The surface we are looking at was mostly helical: a tryptophan beside several small alanines, a cluster of glutamates further along, and a loop carrying an asparagine and positively charged side chains. It belonged to the putative catalytic core domain of a MazG NTP pyrophosphohydrolase from Actinomycetes, and an 87-residue minibinder covered it. Every structure and binding outcome you will hear about was computed, and nothing was measured.

Here is the target: MTSDAARDLVAISAWLDAHNGTRDPEAITWARIAKVSEEHGEAVAAFIGATGQNPRKGVTHTLDDVVDELLDVAVTALGAVEHLRGNRGEALDLLAAKIARVADRTRHAPAVSPTAHPTAPTP

And here is the starting binder: SEEKRKEKKQIIDAVRELGAAIKEARENGISEEELDKFFEELVKGFDPEVRARLKLFFEHLKTIAKYVPPEKFNPYLKALLDEIEND

Here is the predicted structure of the unmutated complex.
């Protein structure tokens, strides 16, 4: 990930901090987390539109719209990480390390499903 | 587009109404059932995807309200609305 993207994430988070109506750190953290949920709802709405689930409107979105909303979720979450880390440009390095750990875990996972129950046989 | 602008305004207005209702419920002891009825009336006639967004968000707000100290709830709502409006 590039230094431009890291700088841009800091700028987004700093802009939100500057435009926040309160300086209460706990309230800001609650709001940053809630904004991730709001963006998730936009992704849900986009997929409802992509699958034509609204009979009045029909198909109104594409899967590209869903991808865009999911990327908004990611940007919002990374902006919150920047805020929690003092806007120091750490979020993308933390993300890269997290991705590496997740990828490593999937390569070393047991042969059984991660959600396997003792009573859940395969058909 | 104009339809997207109207929808964004509809959502922002609804979030304000939901926040105010949750604040009032915390202050005046309004039940979760009364809040749920308020929500259903508020989104009556909204498109299904707008109702889905708002329902998910309403459940988040209700959950947060259980843990956010009363004195921090107004600052929290203010910060949240500022972020949504500037999105």
């Amino acid at each position: 990930m590039t230094s431009d993207a890291a700088r841009d994430l800091v700028a987004i988070s700093a802009w939100l901090d500057a435009h926040n109506g309160t300086r209460d750190p706990e309230a800001i953290t609650w709001a940053r987390i809630a904004k991730v949920s709001e963006e998730h709802g936009e992704a849900v709405a986009a997929f409802i539109g992509a699958t034509g689930q609204n009979p009045r409107k029909g198909v109104t979105h594409t899967l590209d719209d869903v991808v865009d909303e999911l990327l908004d979720v990611a940007v919002t979450a990374l902006g919150a990480v920047e805020h929690l880390r003092g806007n120091r440009g750490e979020a993308l390095d933390l993300l890269a390390a997290k991705i590496a750990r997740v990828a490593d875990r999937t390569r070393h996972a047991p042969a059984v499903s991660p959600t396997a129950h003792p009573t859940a046989p395969t058909p | 587009s104009e339809e997207k602008r109207k929808e964004k305004k509809q959502i922002i207005d609804a979030v304000r109404e939901l926040g105010a209702a949750i604040k009032e419920a915390r202050e005046n002891g309004i039940s979760e059932e009364e809040l749920d009825k308020f929500f259903e009336e508020l989104v009556k006639g909204f498109d299904p995807e707008v109702r889905a967004r708002l329902k998910l968000f309403f459940e988040h707000l209700k959950t947060i309200a259980k843990y956010v100290p009363p004195e921090k709830f107004n600052p929290y709502l203010k910060a949240l609305l500022d972020e949504i409006e500037n999105d």

The binder's third and fourth helices made most of the contacts. A script chose the changes, and each variant was built on, and compared with, the best design up to that point, which I will call the parent sequence.

We began with D47Y and R53Y together, and our model estimated that they diminished binding. The binder's D47, in a loop, had hydrogen-bonded to target N54 and formed salt bridges with R56 and K57. Its R53, on the third helix, had paired with target E38 and E42 while lying against G41 and A45. The variant could not be placed reliably. Tyrosine carries no charge, so losing those pairings is a plausible cause, though we could not separate the two changes.

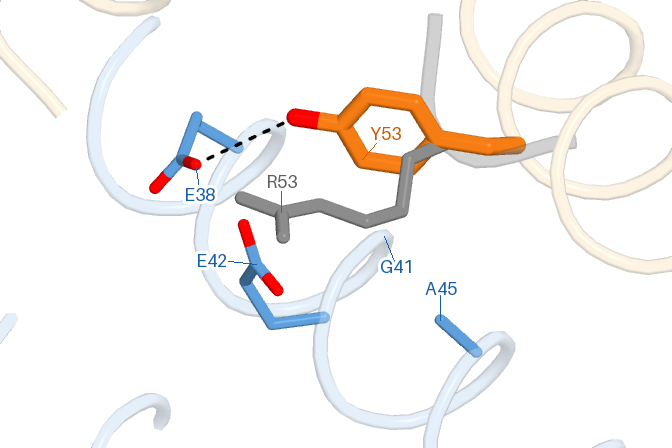
R53Y near target E38, G41, E42 and A45, with the old side chain in gray, the new one in orange and target residues in blue. Throughout, dashed lines are the polar contacts of just the one model drawn; the text counts only contacts that most of the models share.

What E83K with N86G produced was weaker predicted binding. On the binder's fourth helix, E83 had touched target L16 and K35 and paired with R32, while N86 had rested against W15. The new contacts were uncertain. Lysine reverses a charge, and glycine removes a side chain and tends to loosen a helix, so either could have contributed.

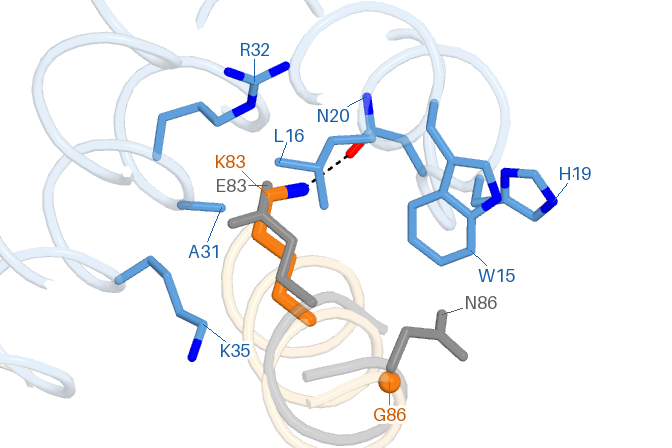
E83K and N86G near target W15, L16, R32 and K35.

The model said I84M left the strength of the interface about the same. Isoleucine on the fourth helix had touched target K35 and E38, and methionine kept only K35. Elsewhere, binder F57 picked up target A34 and S37, while binder K72 lost some contact with D24. These small gains and losses may have cancelled, and we kept the parent sequence.

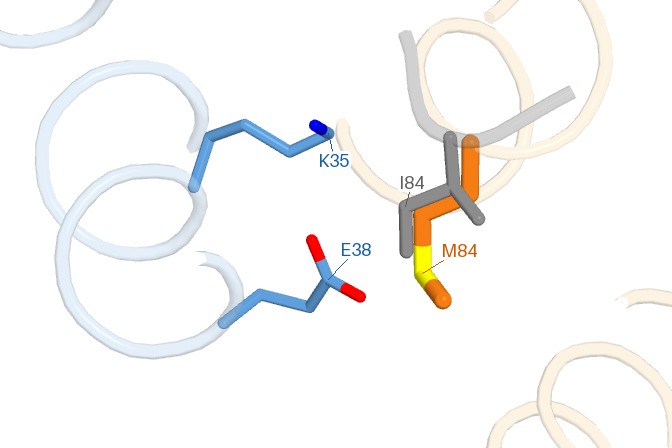
I84M beside target K35 and E38.

Relative to the parent sequence, R53E with A79E was predicted to bind far worse. No dependable arrangement of the complex emerged. Binder A79, on the fourth helix, had only grazed target N20 and A31, but R53 had been paired with E38 and E42. A glutamate there would face like charges, so repulsion is a reasonable suspicion, although A79E may have shared the blame.

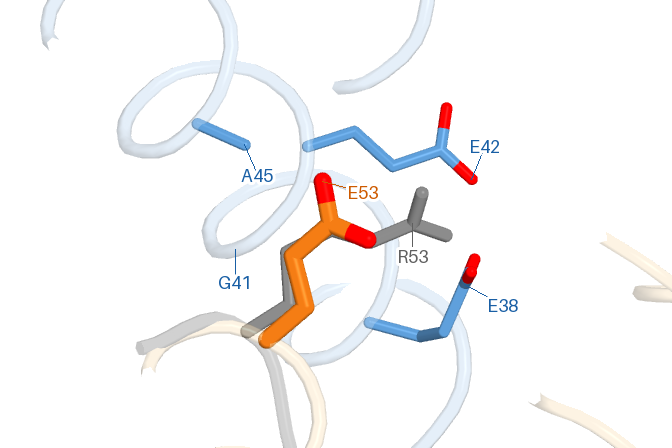
R53E near target E38, G41, E42 and A45, with the variant laid onto the earlier design's pose.

Predicted binding strength for P48A seemed lower than for the parent sequence. This proline, at the start of the binder's third helix, had leaned against target N54, and with alanine the model could not settle on a placement. Proline restricts the backbone, so the change may have affected local shape as well as that contact.

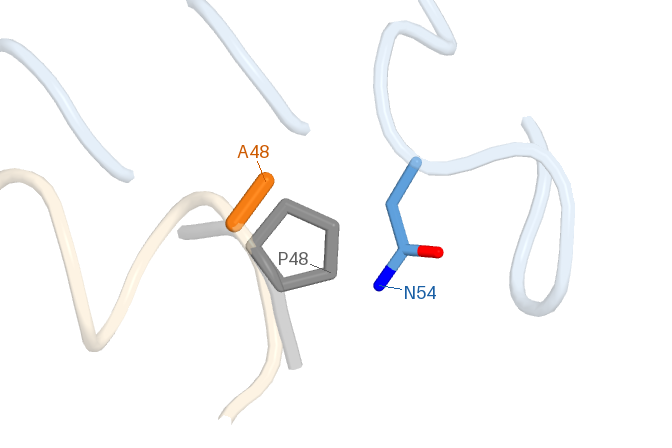
P48A beside target N54.

Our model estimated that L56W with D82L diminished binding. Binder L56, on the third helix, had touched target V44, and D82, on the fourth, had only brushed H19. We had no trustworthy view of the new contacts. Tryptophan may have been too bulky against the target helix, but this pair did not isolate it.

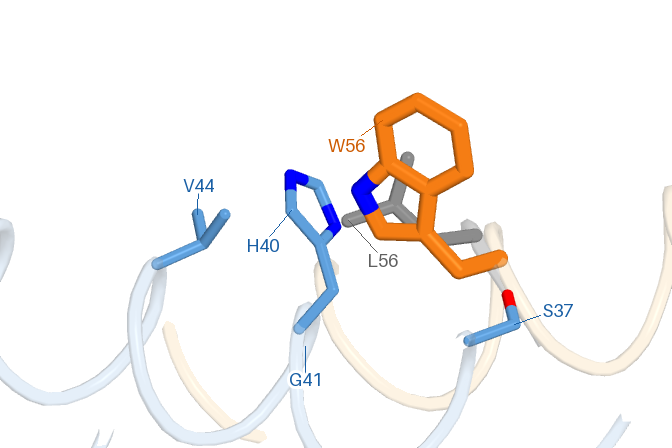
L56W near target S37, H40, G41 and V44.

With D82S alone, what we got was essentially unaltered predicted binding. Where aspartate had hardly reached target H19, serine hydrogen-bonded to its backbone and touched N20. Meanwhile, binder K72 lost its salt bridge to target E26. So a new hydrogen bond brought no net gain, and the change was not kept.

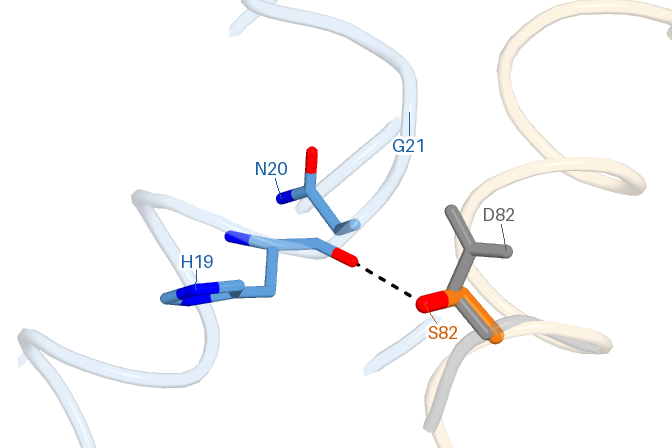
D82S beside target H19, N20 and G21.

The model said E83R left the interface about as strong as before. Arginine retained the contacts with target L16 and K35, but gave up the salt bridge to R32 and put a positive charge near R32 and K35. Perhaps a long side chain mattered more here than its charge. We did not keep it, but it cautions us against blaming charge reversal alone for the earlier E83K and N86G result.

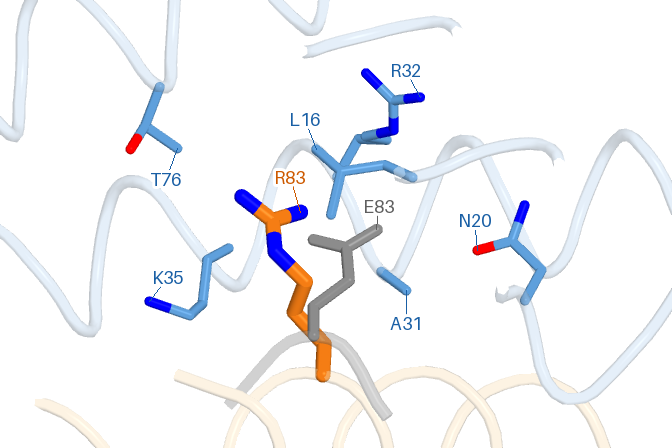
E83R near target L16, R32 and K35.

Compared with the parent sequence, Y67W with P69I was expected to bind worse. Binder Y67, late in the third helix, had lain against target W30, and P69, in the following loop, had just skimmed E26. The variant's position on the target was unresolved. A larger ring might have fitted poorly, or the loop might have needed its proline.

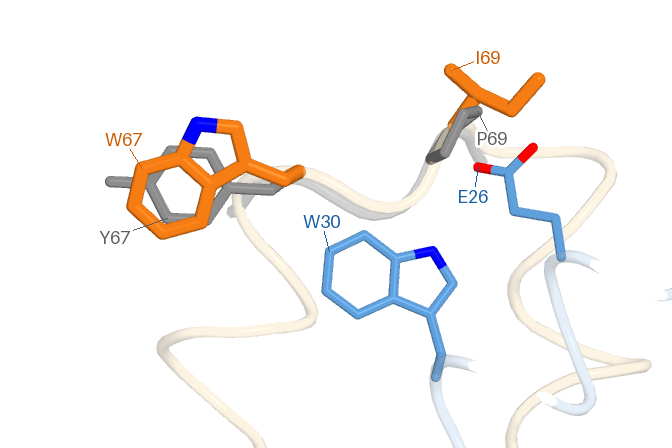
Y67W and P69I near target E26 and W30.

For P48Q, modelled binding strength seemed lower than for the parent sequence. Again the proline that met target N54 was gone, and again no reliable placement emerged. Alanine and glutamine differ in size and polarity, which suggests that neither supplied the local shape this spot preferred.

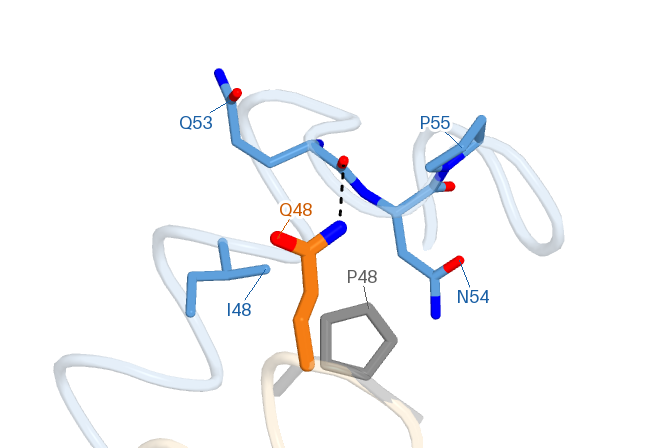
P48Q near target I48, Q53, N54 and P55.

Our model estimated that F57M boosted binding. On the binder's third helix, phenylalanine had rested against target E38, and methionine did the same, so the contacts alone do not explain the gain. A flexible side chain may have settled against the target helix more easily than a rigid ring. F57M became part of the parent sequence.

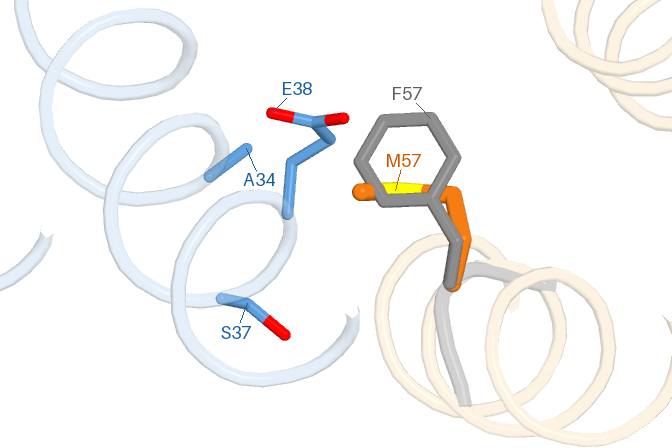
F57M beside target A34, S37 and E38.

What Y76F produced was much tighter predicted binding. On the fourth helix, both rings touched target A27, W30, A31 and A34. Around them, binder I64 gained contact with target A34, P69 with E26, and P75 with R23. Notice that the only chemical difference was a hydroxyl group. Burying one among nonpolar side chains is costly, and removing it plausibly let the surfaces sit closer. We carried Y76F forward alongside F57M.

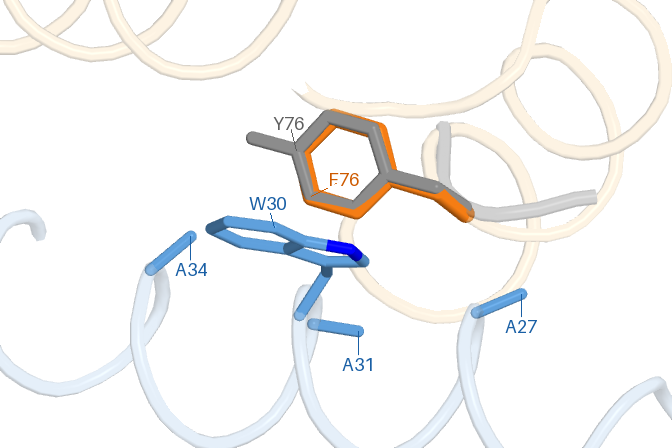
Y76F against target A27, W30, A31 and A34.

The model said A79E, now on its own, weakened the interface. In this parent sequence, binder A79 touched target R23. Glutamate met N20 and A31 instead, and binder P75 lost R23 too, although binder E83 regained its salt bridge with R32. You might expect a glutamate to pair with that nearby R23, but it did not. I would infer that the larger, charged side chain disturbed a close fit.

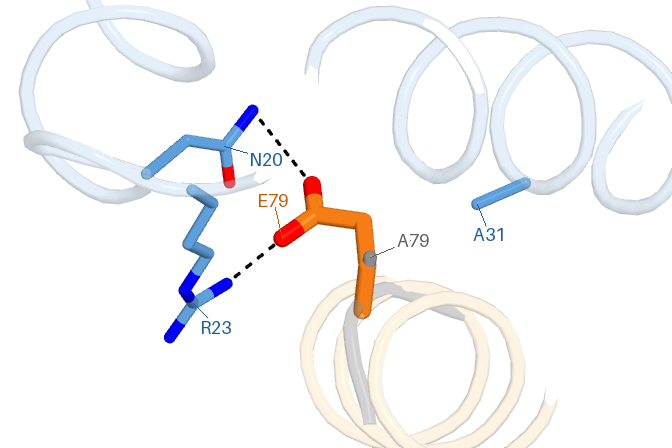
A79E near target N20, R23 and A31.

Relative to the parent sequence, A79E with N86S was predicted to bind worse. Binder S86 kept the contact that asparagine had made with target W15. E79 again traded R23 for N20 and A31, this time hydrogen-bonding to N20, and the salt bridge from binder E83 to R32 returned. But binder P75 lost its contact with R23, and D82 its salt bridge to it. Since A79E had been unfavorable alone, it was the likelier cause.

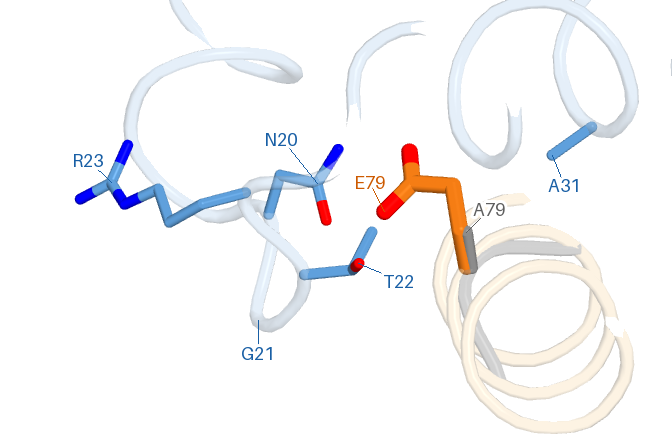
A79E near target N20, G21, T22, R23 and A31.

Predicted binding strength for P48T seemed level with the parent sequence. Threonine traded proline's contact with target N54 for only glancing approaches to I48, Q53, N54 and P55, and binder D47 lost its hydrogen bond to N54. Proline was therefore not indispensable, at least in this parent sequence. The contacts do not tell us why threonine was tolerated when alanine and glutamine had not been. We kept the proline.

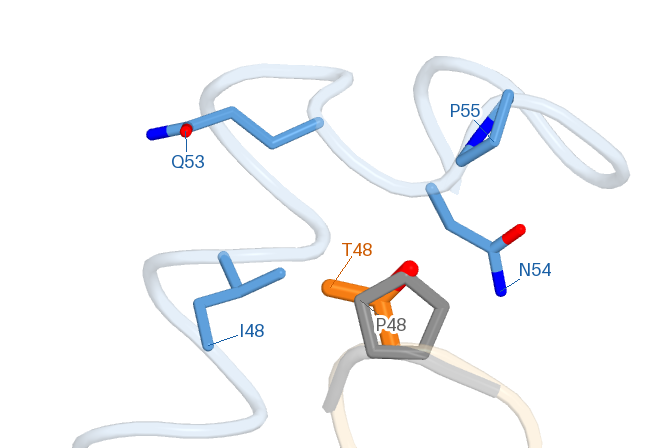
P48T near target I48, Q53, N54 and P55.

Our model estimated that L56I with H60T boosted binding. On the binder's third helix, isoleucine retained leucine's contact with target V44 and added S37. Threonine kept the contact and hydrogen bond that histidine was making with S37 in the parent sequence, and added A34. Binder E49 also drew closer to target N54. Compact, branched side chains may have suited this stretch of small residues, though neither change can take the credit alone. Both were kept.

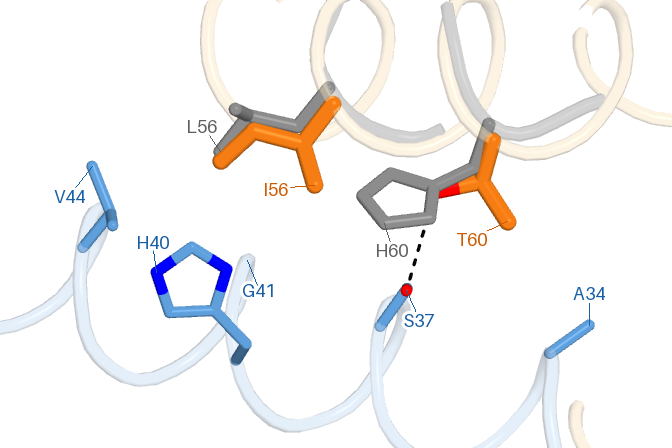
L56I and H60T near target A34, S37, H40, G41 and V44.

That gave us the best design overall, carrying L56I, F57M, H60T and Y76F. It was predicted to bind far better than the starting binder, and its modelled interface was a confident one.

Here is its sequence: SEEKRKEKKQIIDAVRELGAAIKEARENGISEEELDKFFEELVKGFDPEVRARLKIMFETLKTIAKYVPPEKFNPFLKALLDEIEND

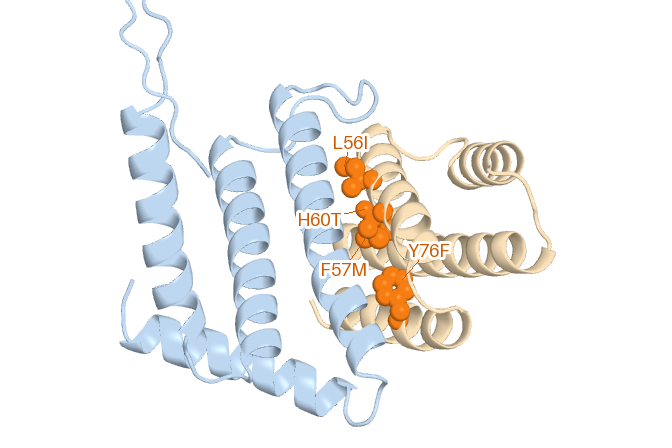
The whole final complex, with the target in pale blue, the binder in pale orange and side chains that differ from the start as orange spheres.

So what did this target want from a binder? Above all, the predictions favored a nonpolar ring without a hydroxyl at binder position 76, against target A27, W30, A31 and A34, with binder I64, Y67 and V68 also covering W30. Along the target helix from A34 to V44, they favored flexible methionine at binder position 57, and the combination of isoleucine at 56 with a small hydrogen-bonding threonine at 60. They also favored keeping alanine at 79, beside target R23.

The design they preferred retained complementary charges, with binder R53 facing target E38 and E42, and binder D47 and E49 facing the loop that holds N54, R56 and K57. Proline or threonine served at binder position 48, and positions 82, 83 and 84 each tolerated a replacement. The predictions argued against glutamate at 79 and against alanine or glutamine at 48. Less certainly, because these changes only came in pairs, they also argued against losing the charges at 47 and 53, putting tryptophan at 56 or 67, or putting glycine at 86.